Engineer: A tryptophan sits on a strand of the binding site in our target, a bacterial DUF5615 domain-containing protein.

The target sequence is: MKLLLDENLSRRIIPQILDAYPDSSQIALLGMDSANDRQVWAYAQQNGYMLVTQDSDFNEMSVLYGHPPKVIWLKCGNQPKQMMRAIPP

The starting minibinder, 94 residues long, is: MKILAFRIDTELEPLGGGIYRADVEIRARYNSLVELIKFGADLANAVDRNVPIDFDIDKKRGIIDVFIRLDSSKRSVRRSLRRIRRVIEDYMAQ

Backbone model:
């Protein structure tokens, strides 16, 4: 399985993950920094990538369109402390 | 990365039409974005179906909460839960 990192994630991450996830890349490294979300989605689907994103738009697309591609949503939020109370050790 | 707590549903919720639901919640301490991405990828690989893996990130404390909801056939849900537990256990053994 290979990862496609969203434009907002540093491409410097790629060398650090290639040992576990070979052939992984990032939007800017593919020359797709002008692509819209639908174009990125279609590219990931066509080329067997798993998307890694900080943006809710790809998560919403996953709900609407299903898989592939799988989506890893890195949500940096200001609300989830309530969820932390619900998790037992 | 260190797993602080986790909860995996032990009983599957029938939704009708042969579809069952199970939830997984994980709390972990992390040191880098690289660790988060690898962890997320390991979890996504464990799941039979495409589910977004939501990381709720507290950067000040270096803590994440992960939520996974599985809605699928009973066999697929059980297999995914077993694989997710394996990932969690591997990380705890580090």
């Amino acid at each position: 399985m290979k990862l496609l990192l969203d434009e907002n994630l540093s491409r410097r991450i790629i060398p650090q993950i290639l040992d576990a996830y070979p052939d992984s890349s990032q939007i800017a490294l593919l020359g797709m920094d002008s692509a819209n979300d639908r174009q990125v989605w279609a590219y990931a689907q066509q080329n067997g990538y798993m998307l890694v994103t900080q943006d809710s738009d790809f998560n919403e697309m996953s709900v609407l369109y299903g898989h592939p591609p799988k989506v890893i949503w890195l949500k940096c939020g200001n609300q989830p402390k309530q969820m932390m109370r619900a998790i037992p050790p | 990365m260190k797993i602080l707590a986790f909860r995996i549903d032990t009983e599957l919720e029938p939704l009708g039409g042969g579809i069952y639901r199970a939830d997984v919640e994980i709390r972990a301490r992390y040191n880098s974005l690289v660790e988060l991405i690898k962890f997320g990828a390991d979890l996504a690989n464990a799941v039979d179906r495409n589910v977004p893996i939501d990381f709720d990130i507290d950067k000040k404390r270096g803590i994440i909460d992960v939520f996974i909801r599985l809605d699928s056939s009973k066999r697929s849900v059980r297999r995914s839960l077993r694989r997710i537990r394996r990932v969690i256990e591997d990380y705890m053994a580090q």

How do they meet?

Analyst: All structures and outcomes here are computed predictions, with nothing measured in a lab. The binder's fourth strand pairs with the backbone of target Val71, Trp73 and Lys75. Its first helix lies across target Leu3, Ile13, Ile17, Tyr21 and Ile72, and the connecting loop reaches target His67 and Lys70.

Engineer: Would you classify the binder variant with Gly40Leu and Asn50His as affinity-enhancing, affinity-reducing or neutral?

Analyst: Affinity-reducing, as predicted. Helix residue Leu40 rests on target Ile72, which glycine only grazes, but the pose shifts and loop residue 50 loses its hydrogen bonds to target Ser62, His67 and Pro69. Either edit could be responsible. Only improvements carry forward, so the start remains the baseline.

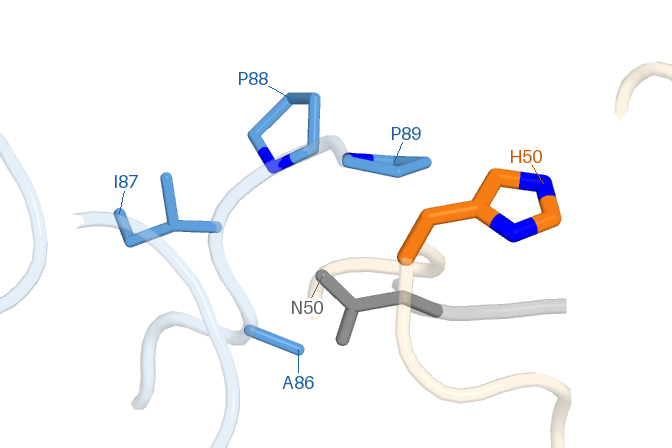
Asn50His near target Ala86 and Pro88, with the old binder laid onto the new pose, the old side chain gray, the new orange and target residues blue. Throughout, dashed lines are the polar contacts of just the one model drawn; the text follows the consensus of the predictions, so the two can differ.

Engineer: Do Leu33Phe, Val34Thr, Ile37Lys and Pro52Gln leave binding better or worse than the baseline?

Analyst: Far worse in the model, with no reliable placement. In the baseline, the three helix residues cover target Ile13, and Pro52 meets target Asn59. Burying a charged lysine at 37 is a plausible cause, though it is not isolated.

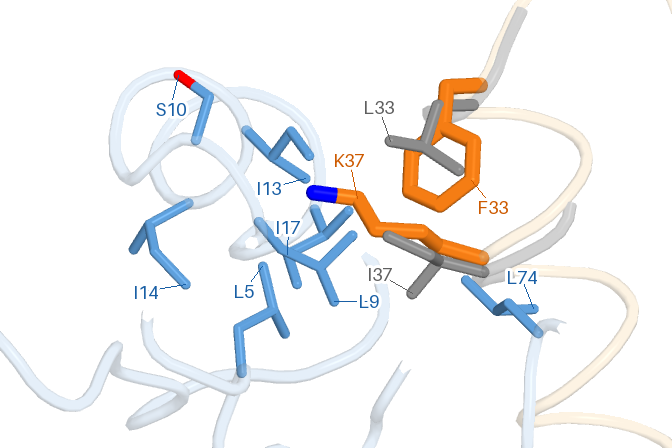
Ile37Lys and Leu33Phe near target Leu9, Ile13 and Ile17, with the variant laid onto the earlier design's pose.

Engineer: How does Asn45Asp look for binding?

Analyst: Unremarkable, with predicted binding about unchanged. This helix position stays against target Met1 and loses its hydrogen bond to target Tyr21, suggesting that bond contributes little.

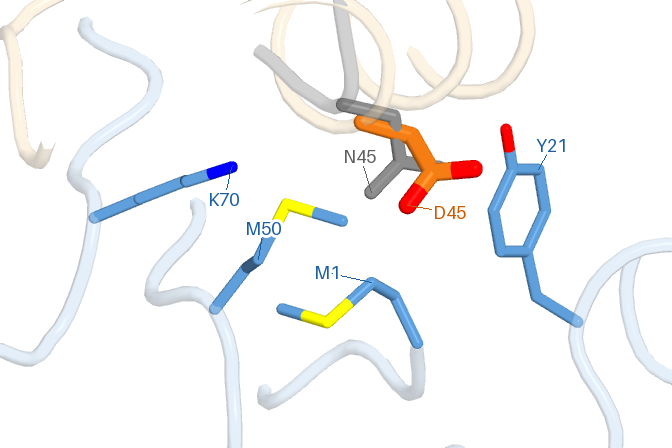
Asn45Asp beside target Met1 and Tyr21.

Engineer: Following Ala41Met, Pro52Tyr, Asp54Asn and Arg61Ala, how does the binder compare with the baseline?

Analyst: It is predicted to bind worse, and its pose is uncertain. Baseline Ala41 fits against target Leu3 and Tyr21, while Pro52 and Asp54 meet target Asn59 and Trp73, respectively. Binder Arg61 has no consistent partner. The larger methionine or tyrosine may crowd the interface.

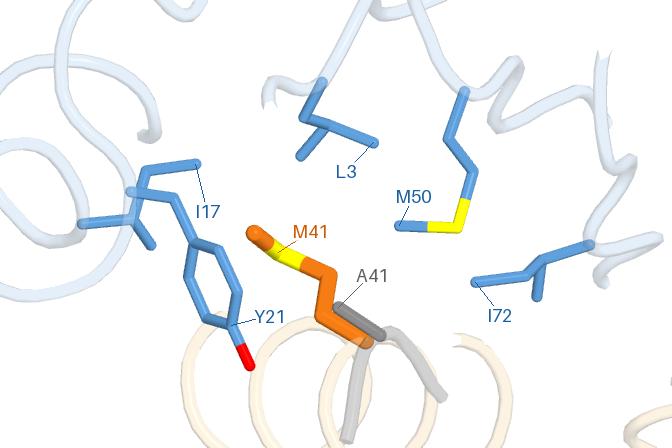
Ala41Met among target Leu3, Tyr21 and Met50.

Engineer: How would you classify Ile37Trp with Ala44Asp?

Analyst: Strongly affinity-reducing in the prediction, without a dependable pose. Baseline Ile37 touches target Ile13 and Val52, and Ala44 touches target Met50 and Ile72. A bulky ring and a charge could each fit these nonpolar patches badly.

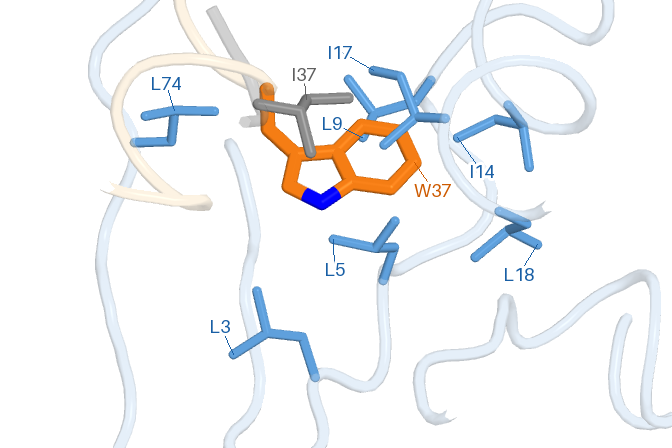
Ile37Trp among target Leu5, Ile17 and Leu74.

Engineer: Is binding better or worse with Lys38Thr?

Analyst: Neither; modelled binding is about equal. This helix lysine contacts target Ile17, hydrogen-bonds to the target's Gln16 backbone and forms a salt bridge with its Asp19. Threonine only brushes target Ile17 and Tyr21, so those polar links seem dispensable.

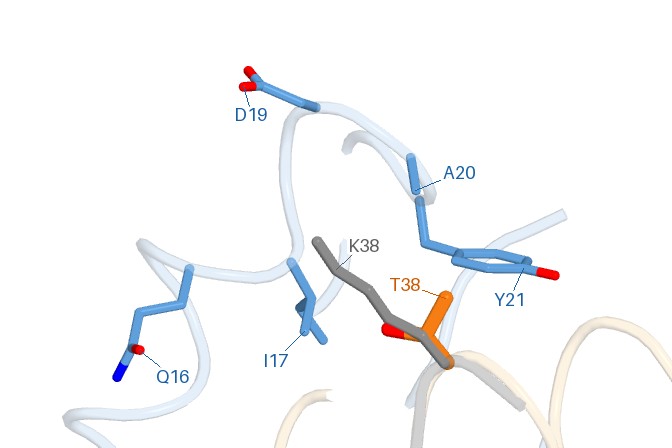
Lys38Thr near target Gln16, Ile17 and Asp19.

Engineer: How do Arg7Met, Ile37Leu, Asp42Glu and Arg49Ala look?

Analyst: Poor; predicted binding deteriorates and the placement is unresolved. The binder's two arginines have little or no target contact, whereas its Ile37 sits in the hydrophobic patch and Asp42 hydrogen-bonds to target Tyr21. Even conservative changes in branching or length may disturb that fit, though the effects cannot be separated.

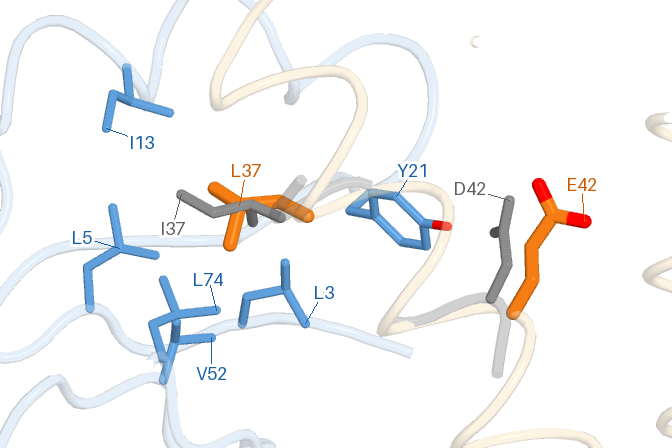
Ile37Leu and Asp42Glu near target Ile13, Tyr21 and Val52.

Engineer: After Phe6Val, how does the binder compare?

Analyst: It is expected to bind comparably. This first-strand position only skims target Ile87 with either side chain. Binder Asp56 also loses its salt bridge to target Lys75, at no apparent cost.

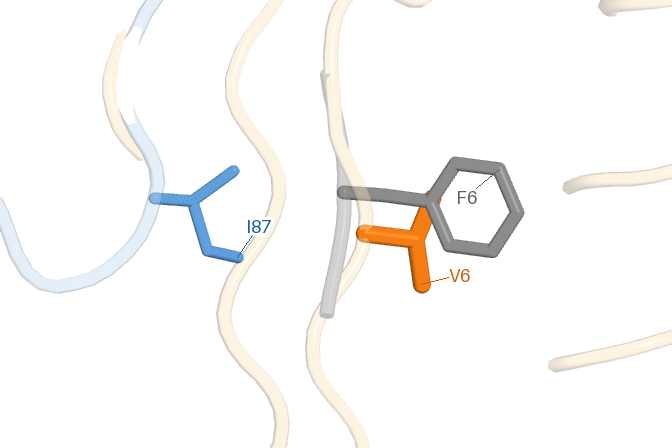
Phe6Val beside target Ile87.

Engineer: Do Leu33Met and Ala44Ile enhance or reduce affinity?

Analyst: They are neutral in the prediction. Met33 adds contact with target Leu9, and Ile44 with target Lys70, but binder Ile53 loses its backbone pairing with target Val71 and Trp73. Gains along the helix may offset losses along the strand.

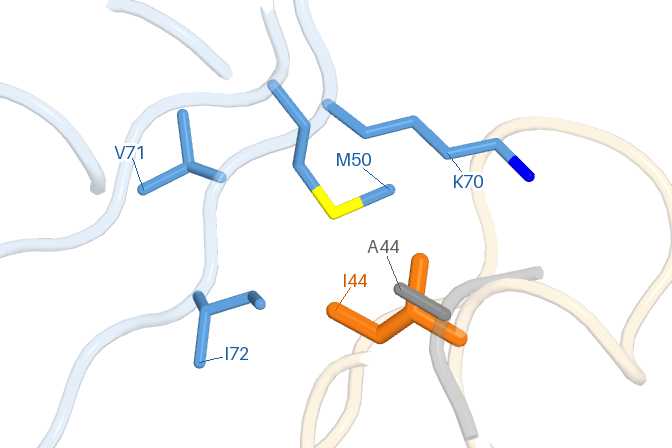
Ala44Ile among target Met50, Lys70 and Ile72.

Engineer: Does Asp54Gln leave binding better or worse?

Analyst: Better, as modelled, and it becomes the baseline. Both side chains lie against target Trp73. Binder Phe55 gains contact with target Ile72, while Asp56 loses its salt bridge. A neutral amide probably suits the tryptophan ring better than a short, charged carboxylate.

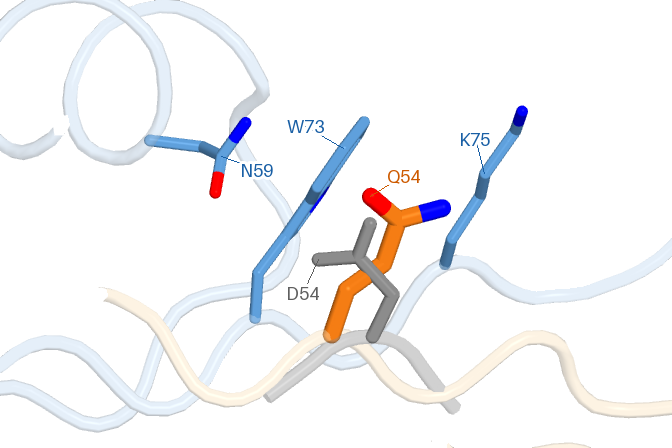
Asp54Gln beside target Asn59, Trp73 and Lys75.

Engineer: What is the outlook for Lys38Trp, Ile53Leu, Gln54Arg and Lys59Arg?

Analyst: Very poor; computed binding falls sharply. Trp38 trades lysine's polar links for packing against target Ile17 and Tyr21, and binder Ala41 and Asn45 lose hydrogen bonds to that tyrosine. The other edited positions keep their partners. Tryptophan may crowd the helix, or Arg54 may repel target Lys75.

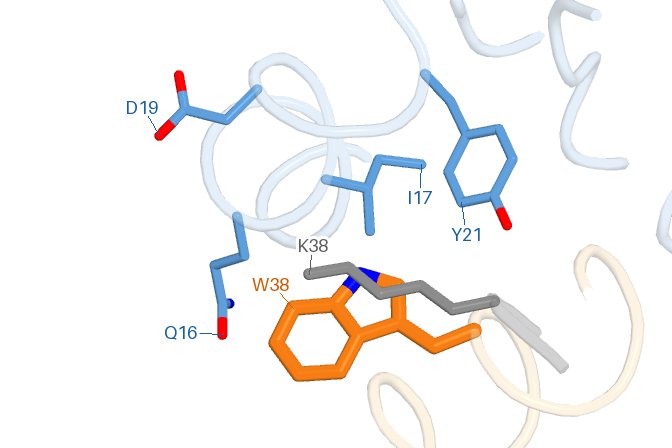
Lys38Trp near target Ile17, Asp19 and Tyr21.

Engineer: With Leu33Ile, Val34Phe, Asn45Trp and Ile57Tyr, how does it compare with the baseline?

Analyst: It is predicted to bind far worse. Ile33 and Trp45 retain their packing partners, and strand residue Tyr57 adds a hydrogen bond to the target's own Gln54. However, Phe34 leaves target Ile13, position 45 loses its bond to target Tyr21, and binder Lys38 loses its contacts. The pose shifts, perhaps to accommodate the added rings.

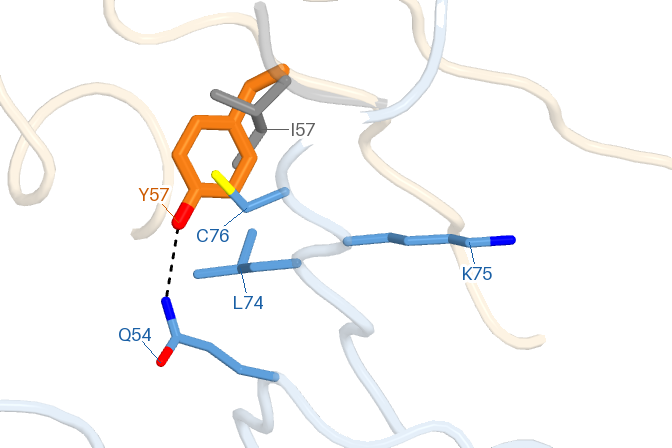
Ile57Tyr near target Gln54, Leu74 and Cys76, with the old binder laid onto the new pose.

Engineer: Which class does Leu36Ile fall into?

Analyst: Neutral for predicted affinity. This helix position goes from no consistent contact to grazing target Leu74. Some contacts with target Tyr21 and His67 disappear without an evident net penalty.

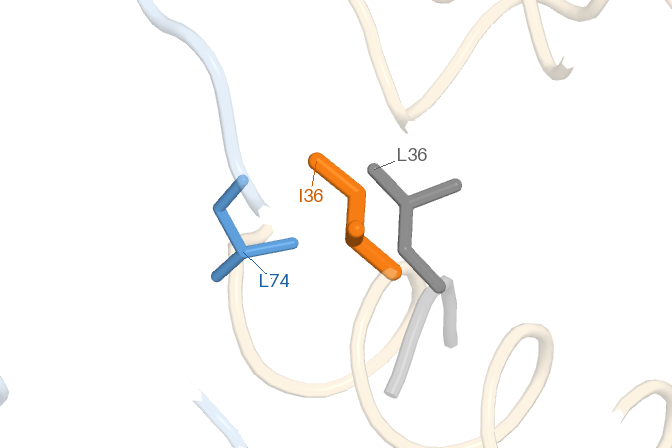
Leu36Ile beside target Leu74.

Engineer: Are Asn50Pro and Phe55Ile better or worse for binding?

Analyst: Better in the model, so both join the baseline. Pro50 stays against target His67, Pro68 and Lys70 and adds a backbone hydrogen bond to target Ser62. Ile55 loses target Ile72 but keeps the strand pairing and contact with target Leu74. Proline may stiffen the loop, and beta-branched isoleucine favors strands, but neither can take sole credit.

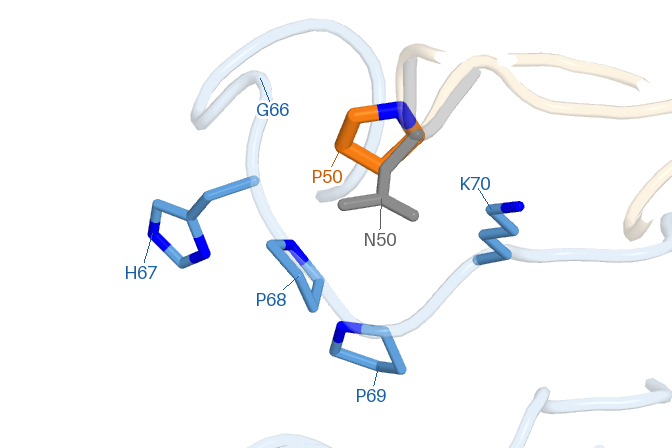
Asn50Pro beside target His67, Pro68 and Lys70.

Engineer: How does Val34Gln look?

Analyst: Poor; expected binding weakens. Glutamine hydrogen-bonds to target Gln16 but gives up target Ile13, and binder Lys38 loses its earlier partners. An exposed hydrogen bond may not repay the lost nonpolar contact.

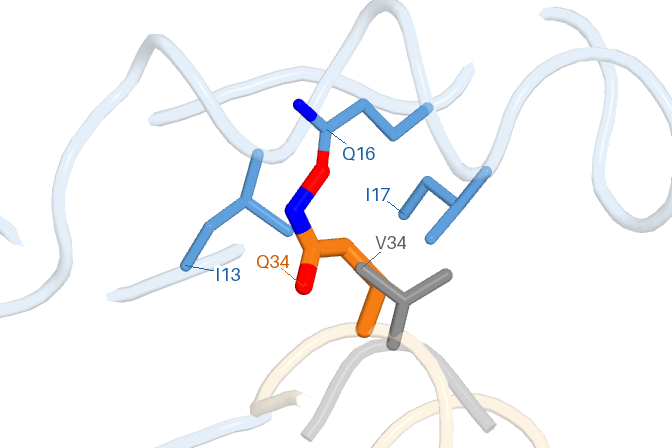
Val34Gln near target Ile13, Gln16 and Ile17.

Engineer: Following Leu36Ile, Lys38Ile, Val51Gly and Ile55Val, where does the binder stand?

Analyst: It is predicted to bind better, and all four carry forward. Ile38 keeps target Ile17 without lysine's polar links, and Val55 preserves the pairing and contact with target Leu74. Ile36 and loop residue Gly51 touch the target only lightly. The contacts do not explain the gain, and Leu36Ile alone is neutral on an earlier baseline.

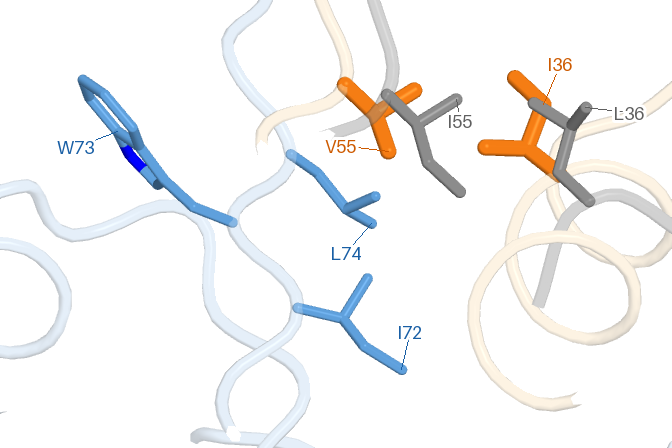
Ile55Val and Leu36Ile near target Ile72, Trp73 and Leu74.

Engineer: How would you classify Ala41Gly with Arg61Ser?

Analyst: Neutral, as computed, so the baseline stays. Gly41 gives up alanine's packing against target Leu3 and Tyr21 but retains the backbone hydrogen bond to that tyrosine. Loop position 61 has no lasting target contact either way.

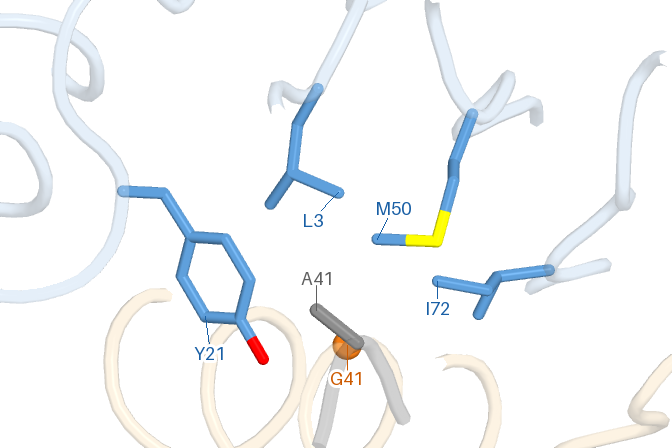
Ala41Gly near target Leu3, Tyr21 and Met50.

Engineer: Which design is best overall?

Analyst: The one carrying Leu36Ile, Lys38Ile, Asn50Pro, Val51Gly, Asp54Gln and Phe55Val. It has a confidently modelled interface and is predicted to bind far better than the start.

Its sequence is: MKILAFRIDTELEPLGGGIYRADVEIRARYNSLVEIIIFGADLANAVDRPGPIQVDIDKKRGIIDVFIRLDSSKRSVRRSLRRIRRVIEDYMAQ

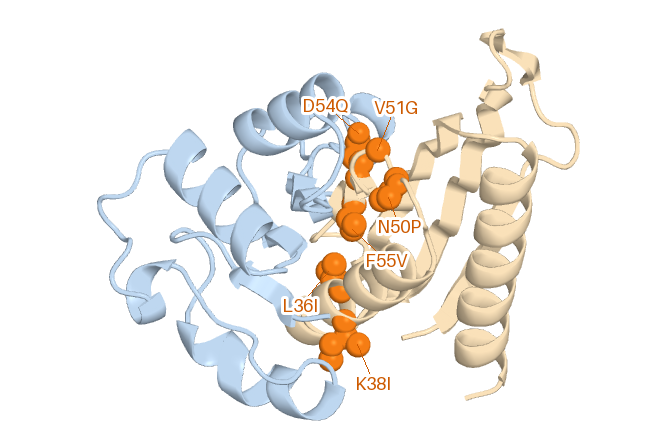
The whole final complex, with the target pale blue, the binder pale orange and side chains that differ from the start as orange spheres.

Engineer: What does this target want from a binder?

Analyst: The predictions favor a paired strand beside a closely fitting helix. Binder Ile53, Val55 and Ile57, all beta-branched and nonpolar, make backbone bonds along target Val71 to Gly77. Neutral glutamine at 54, against target Trp73, is the only edit that helps when made alone. In the loop, the favored design places Pro50 against target His67 and Lys70, and Pro52 against target Asn59 and Val63.

On the helix, they favor moderately sized nonpolar side chains at 33, 34 and 37, over target Ile13, Gln16 and Val52. Alanine fits at 41 and 44, though variants with Gly41 or Ile44 are tolerated, and Asp42 supplies a hydrogen bond to target Tyr21. Position 38 appears not to need a charge.

They disfavor glutamine at 34, and variants that put charge at 37 or 44 or large aromatic rings along the helix's contact face. Those last two cautions come from combined edits, so the blame at any one position remains an inference.